# A minibinder for an AlpA family phage regulatory protein

The target is an AlpA family phage regulatory protein from Pseudohongiella sp., possibly just one domain of it. The site spans a helix, the loop that follows it, and a helix near the C-terminus. All structures and binding outcomes here come from computation; none has been measured.

Target sequence: MNQSTPIHLLRMPDVTKRMGVSKATIYNMINEGTFPPPVKLGERTSVFPEHEVAKLQTAIIAGASNEEVKQIVISIQETRKFGH

Starting binder, 94 residues: SPEEEELLFSKEIRNQIDFRIEMYYDMKEDKKEAKRARRRARARAGRGDDDDDDDGEIDKEAHIDNAANYLIRNAGVSPSSYERLRRILRRRLS

The starting binder meets the target mainly through its second helix. Each variant is made from the best design so far, called the parent, and compared with it. Changes are always to the binder.

## Around target Tyr27 and Asn31

With methionine 27 to leucine, predicted binding surpasses that of the starting design. On the second helix, Met27 lies against target Tyr27, and Leu27 keeps that contact while adding target Ala24. The branched, less flexible side chain probably fits this nonpolar patch more snugly. This variant becomes the parent.

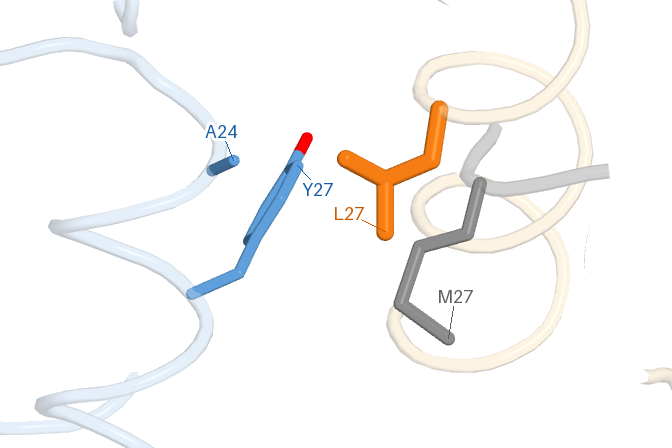
Methionine 27 to leucine beside target Ala24 and Tyr27, with the old side chain gray, the new one orange and target residues blue. Each close-up shows one of several predicted models, with close polar atoms joined by dashes; only those that persist from model to model count as bonds in the text.

Given phenylalanine 9 to leucine, aspartate 54 to glutamine and tyrosine 70 to arginine, the binder is expected to bind about as before. Positions 9 and 54 lie in loops with no lasting target contact. On the third helix, Tyr70 meets target Asn31, while Arg70 also reaches Glu32 and Gly33. Binder Asn74 gains a hydrogen bond to target Gln77, but binder Asp18 loses its salt bridge to target Lys40. Gains and losses may cancel, and the parent stays.

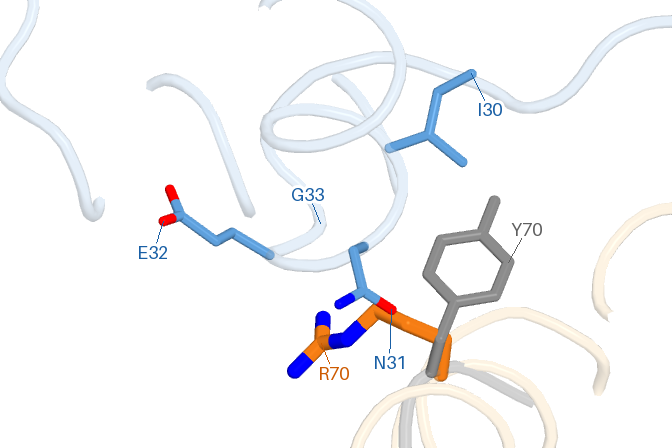
Tyrosine 70 to arginine near target Asn31, Glu32 and Gly33, with the old binder laid onto the new pose.

The modelled consequence of arginine 20 to tyrosine, leucine 27 to serine and asparagine 66 to serine is greatly weakened binding. In the parent, Arg20 hydrogen-bonds to target Asn31, Asn66 grazes the same residue, and Leu27 covers target Ala24 and Tyr27. The variant cannot be placed reliably on the target. Losing the arginine's hydrogen bond or the leucine's nonpolar surface could be responsible.

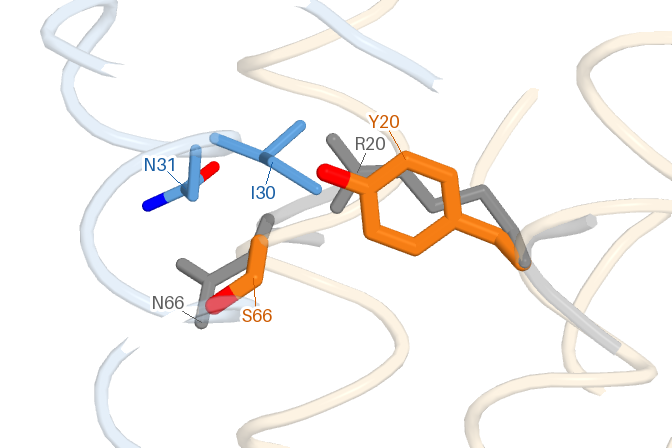
Arginine 20 to tyrosine and asparagine 66 to serine near target Ile30 and Asn31.

Leucine 27 to phenylalanine, compared with the parent, is predicted to reduce affinity. Phe27 touches the same target Ala24 and Tyr27, and binder Tyr70 even gains contact with target Ile30, so the contacts alone do not explain the drop. A rigid ring may suit this spot less well than leucine does. Leu27 stays.

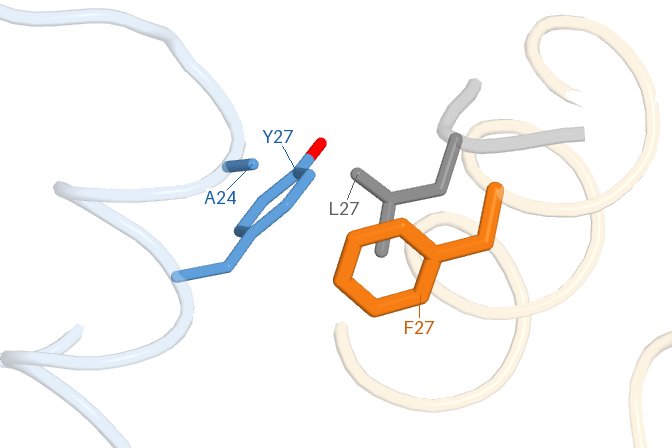
Leucine 27 to phenylalanine beside target Ala24 and Tyr27.

## Along the second helix toward target Pro38 and Lys40

Phenylalanine 19 to histidine, leucine 27 to asparagine and aspartate 30 to asparagine together compute as far worse than the parent. Phe19 had rested against target Tyr27, Ile30 and Pro38, and Asp30 had formed a salt bridge with target Lys23. No dependable complex emerges. The variant makes two hydrophobic contact residues polar and removes a charge, and these effects cannot be separated.

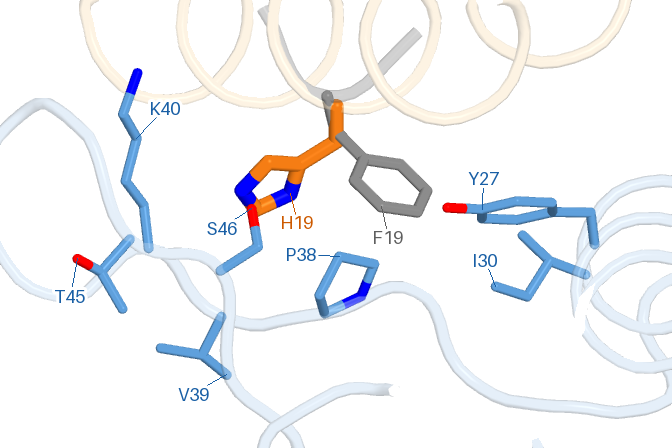
Phenylalanine 19 to histidine near target Tyr27, Ile30 and Pro38, with the variant laid onto the parent's pose.

For glutamate 12 to glutamine, asparagine 15 to histidine and phenylalanine 19 to tyrosine, predicted binding trails far behind the parent's. Glu12 has no stable target contact, whereas Asn15 leans on target Lys40 and Phe19 occupies the nonpolar patch. The variant's position is uncertain. The changes at 15 and 19 are the likelier causes, since both alter existing contacts.

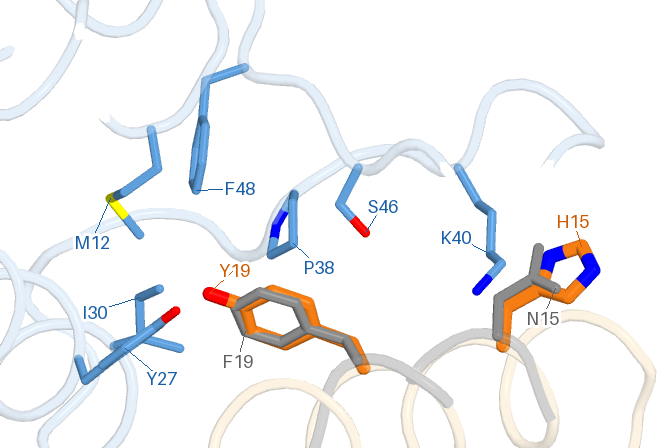
Phenylalanine 19 to tyrosine and asparagine 15 to histidine near target Tyr27, Ile30, Pro38 and Lys40.

With glutamate 12 to arginine, the binder is expected to bind much as before. Where Glu12 made no lasting contact, Arg12 only brushes target Lys81, and the salt bridge from binder Asp18 to target Lys40 disappears. Tolerance of a charge reversal suggests that position 12 is peripheral. The parent is retained.

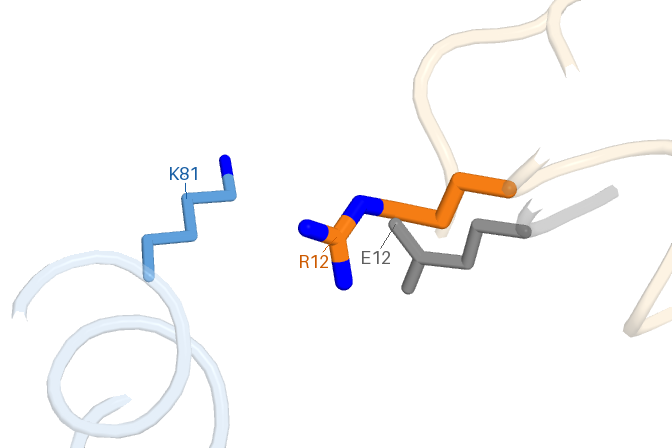
Glutamate 12 to arginine near target Lys81.

## Target Lys23 and the binder's third helix

The predicted consequence of aspartate 30 to leucine, asparagine 66 to serine and tyrosine 70 to arginine is greatly strengthened binding. Position 30 gives up its salt bridge to target Lys23, and the leucine instead lies against target Lys23, Ala24 and Tyr27. Ser66 sits against target Asn31, which Asn66 only grazed, and Arg70 extends its position's reach from Asn31 to Glu32 and Gly33.

The pose shifts. Binder Met23 now meets target Ile30, binder Asn74 hydrogen-bonds to target Gln77, and binder Asp26 still pairs with target Lys23. Leu30 plausibly extends the hydrophobic surface beside Leu27, but no variant isolates it, and Arg70 appeared earlier in a combination with no net gain. All three changes pass into the new parent.

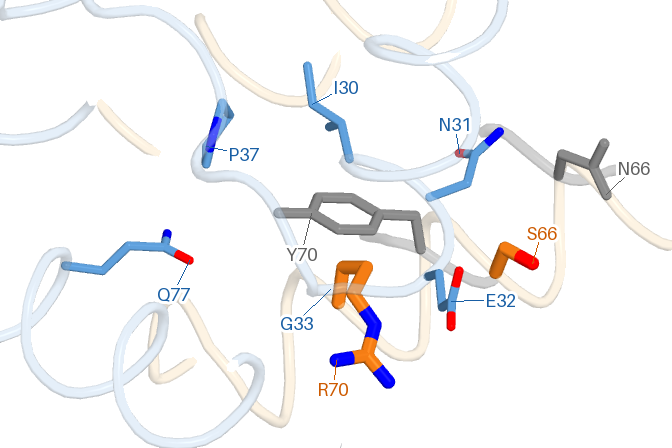
Tyrosine 70 to arginine and asparagine 66 to serine near target Asn31, Glu32 and Gly33.

Asparagine 74 to valine is predicted to reduce affinity sharply relative to this parent. Val74, on the third helix, still touches target Gln77 but cannot hydrogen-bond through its side chain. Binder Arg70 loses target Asn31 and Glu32, and new hydrogen bonds from binder Gln16 and Ser66 to the target backbone do not make up the difference. Asn74 may help hold the third helix in place, and it stays.

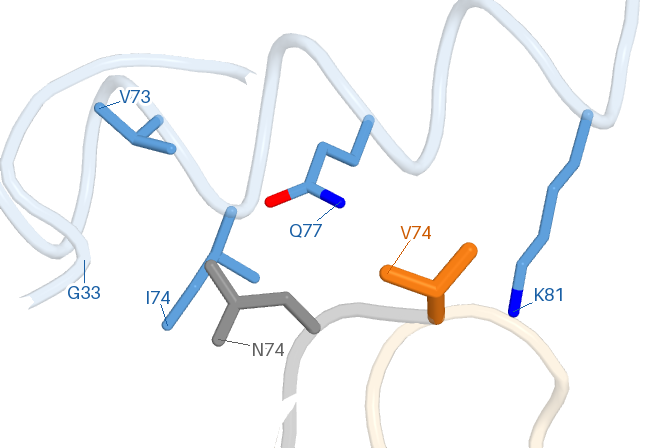
Asparagine 74 to valine near target Val73, Ile74, Gln77 and Lys81.

## Binder positions 54 and 31

Aspartate 54 to glutamine computes as equivalent to the parent. Neither side chain at this loop position keeps contact with the target, which probably explains why removing the charge matters little. The change is not kept.

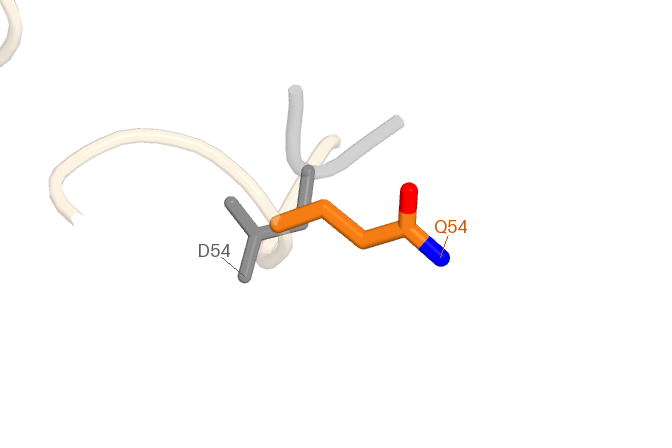
Aspartate 54 to glutamine, with no target residue close enough to draw.

With lysine 31 to glutamine, predicted binding resembles the parent's. Although it follows Leu30 on the second helix, binder position 31 has no stable target contact with either side chain. Its positive charge appears dispensable, and the parent is unchanged.

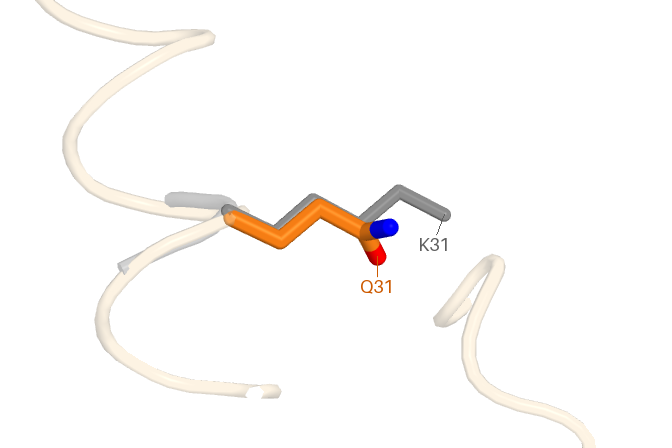
Lysine 31 to glutamine, with no target residue close enough to draw.

## The nonpolar face and its polar rim

Given phenylalanine 19 to glutamate, the binder is expected to bind far less readily. The ring that met target Tyr27, Ile30 and Pro38 is gone, and no reliable complex forms in the model. This single change shows how much depends on position 19, probably because a carboxylate is costly to bury against nonpolar side chains.

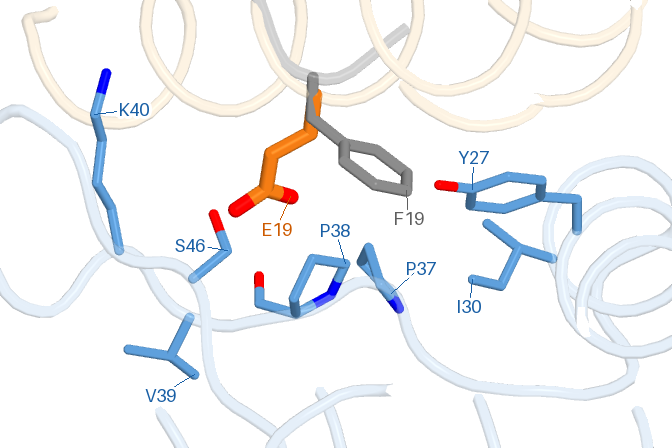
Phenylalanine 19 to glutamate near target Tyr27, Ile30 and Pro38, with the variant laid onto the parent's pose.

The modelled consequence of alanine 67 to threonine, asparagine 74 to valine and alanine 75 to leucine, all on the third helix, is much weaker binding. Position 67 stays clear of the target, and Leu75 skims target Gln77 and Lys81 just as alanine did. Val74 loses the hydrogen bond to Gln77. Binder Ser66 and Arg70 also lose their contacts with target Asn31, and binder Leu30 leaves target Tyr27. Val74 alone already caused a large drop, so it may be enough to explain this one.

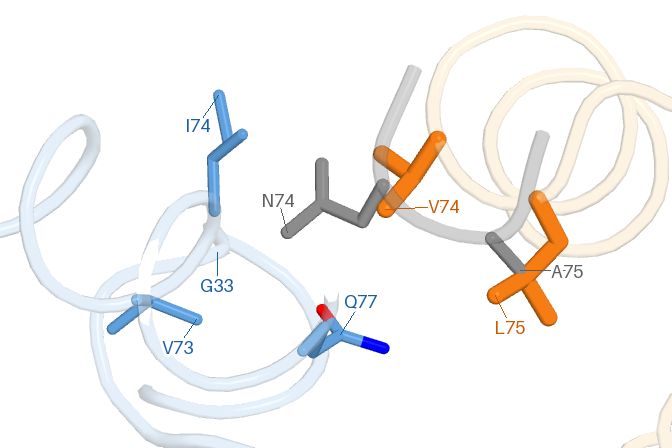
Asparagine 74 to valine and alanine 75 to leucine near target Val73, Ile74 and Gln77.

Phenylalanine 19 to aspartate, leucine 27 to histidine and arginine 70 to asparagine are together predicted to cut affinity steeply. The parent uses these positions to reach both sides of the nonpolar face around target Tyr27 and the stretch from target Asn31 to Gly33. The variant finds no trustworthy placement. Asp19 may suffice, given the result with glutamate, so little can be inferred about the other changes.

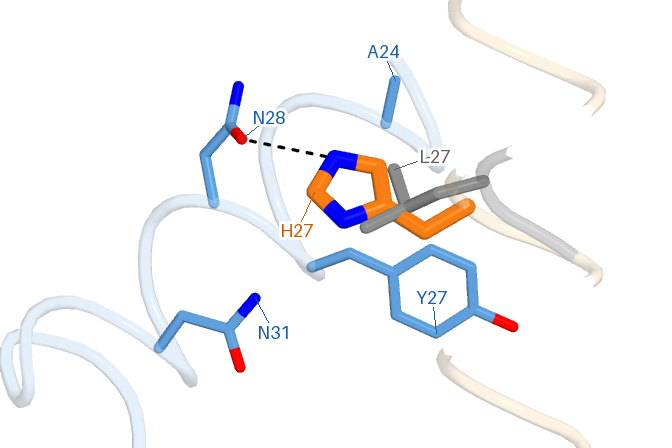
Leucine 27 to histidine near target Ala24, Tyr27, Asn28 and Asn31.

Arginine 70 to histidine computes as worse than the parent. His70 touches target Pro37 in place of Asn31, Glu32 and Gly33, and new hydrogen bonds from binder Ser66 to target Asn31 do not compensate. Arginine's length, and perhaps its positive charge near Glu32, seems to suit this pose better. Arg70 stays.

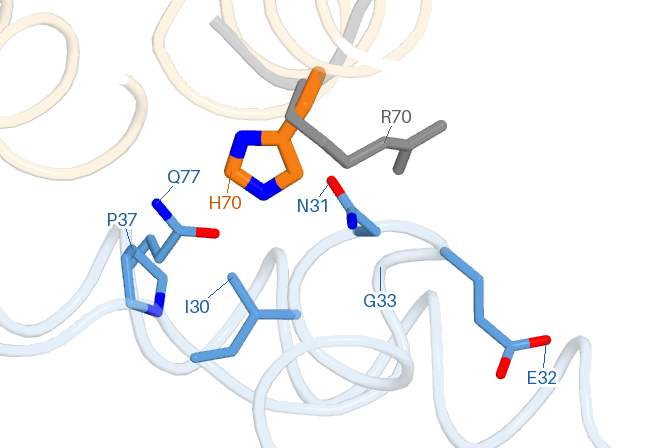
Arginine 70 to histidine near target Asn31, Glu32, Gly33 and Pro37.

With asparagine 15 to isoleucine, glutamine 16 to methionine and leucine 27 to serine, predicted binding falls far short of the parent's. Asn15 had rested on target Lys40, Gln16 had brushed target Pro37 and Gln77, and Leu27 had covered target Ala24 and Tyr27. The model cannot settle on a bound arrangement. Every variant with a polar residue at 27 has fared this way, though always with other changes present.

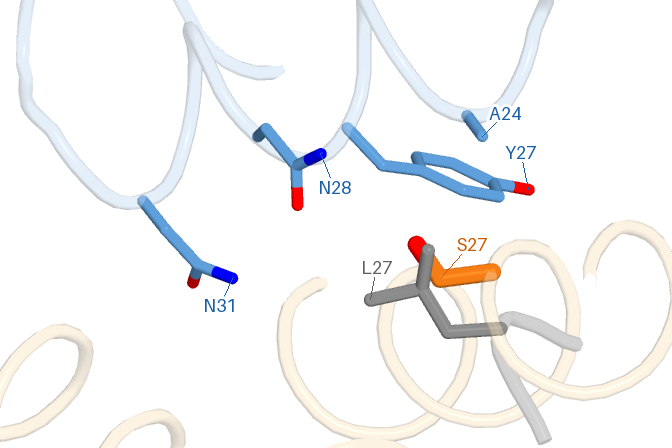
Leucine 27 to serine near target Ala24 and Tyr27, with the variant laid onto the parent's pose.

With phenylalanine 19 to tyrosine alone, the binder is expected to bind less readily. Tyr19 keeps target Pro38 and reaches Ser46 but loses Tyr27 and Ile30. The added hydroxyl probably draws the ring away from the nonpolar patch. The drop is milder than with glutamate, but Phe19 stays.

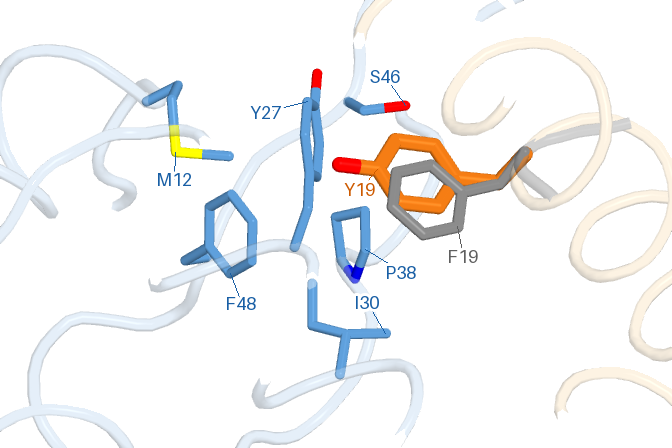
Phenylalanine 19 to tyrosine near target Tyr27, Ile30, Pro38 and Ser46.

## What this target wants

The best design carries methionine 27 to leucine, aspartate 30 to leucine, asparagine 66 to serine and tyrosine 70 to arginine. It is predicted to bind far better than the start, with a confidently modelled interface.

Final sequence: SPEEEELLFSKEIRNQIDFRIEMYYDLKELKKEAKRARRRARARAGRGDDDDDDDGEIDKEAHIDSAANRLIRNAGVSPSSYERLRRILRRRLS

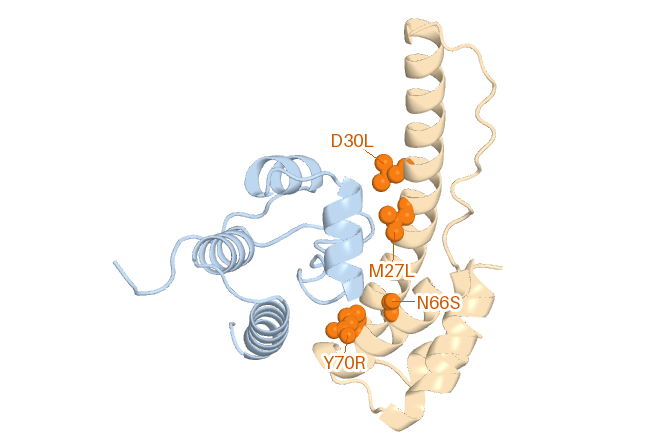
The whole final complex, with the target pale blue, the binder pale orange and side chains that differ from the start as orange spheres.

The predictions favor a hydrophobic stripe along the binder's second helix, centred on target Tyr27. Phe19 and Met23 cover that tyrosine and target Ile30, with Phe19 also reaching Pro38, while Leu27 and Leu30 extend the stripe over target Ala24. Phenylalanine does best among the residues tried at 19, and leucine at 27.

Around the stripe, they favor polar partners: binder Asn74 hydrogen-bonding to target Gln77, and the long Arg70 along target Asn31 to Gly33. Binder Ser66 and Arg20 meet target Asn31, and binder Asp26 and Asp18 pair with target Lys23 and Lys40, though none of these is changed alone. Leu30, Ser66 and Arg70 earn their place as a group, while binder positions 12, 31 and 54 tolerate the changes tried.

The predictions argue against a negative charge or an added hydroxyl at binder position 19, phenylalanine at 27, histidine at 70 and valine at 74. Polar residues at 27 also look unfavorable, on evidence from combined changes only.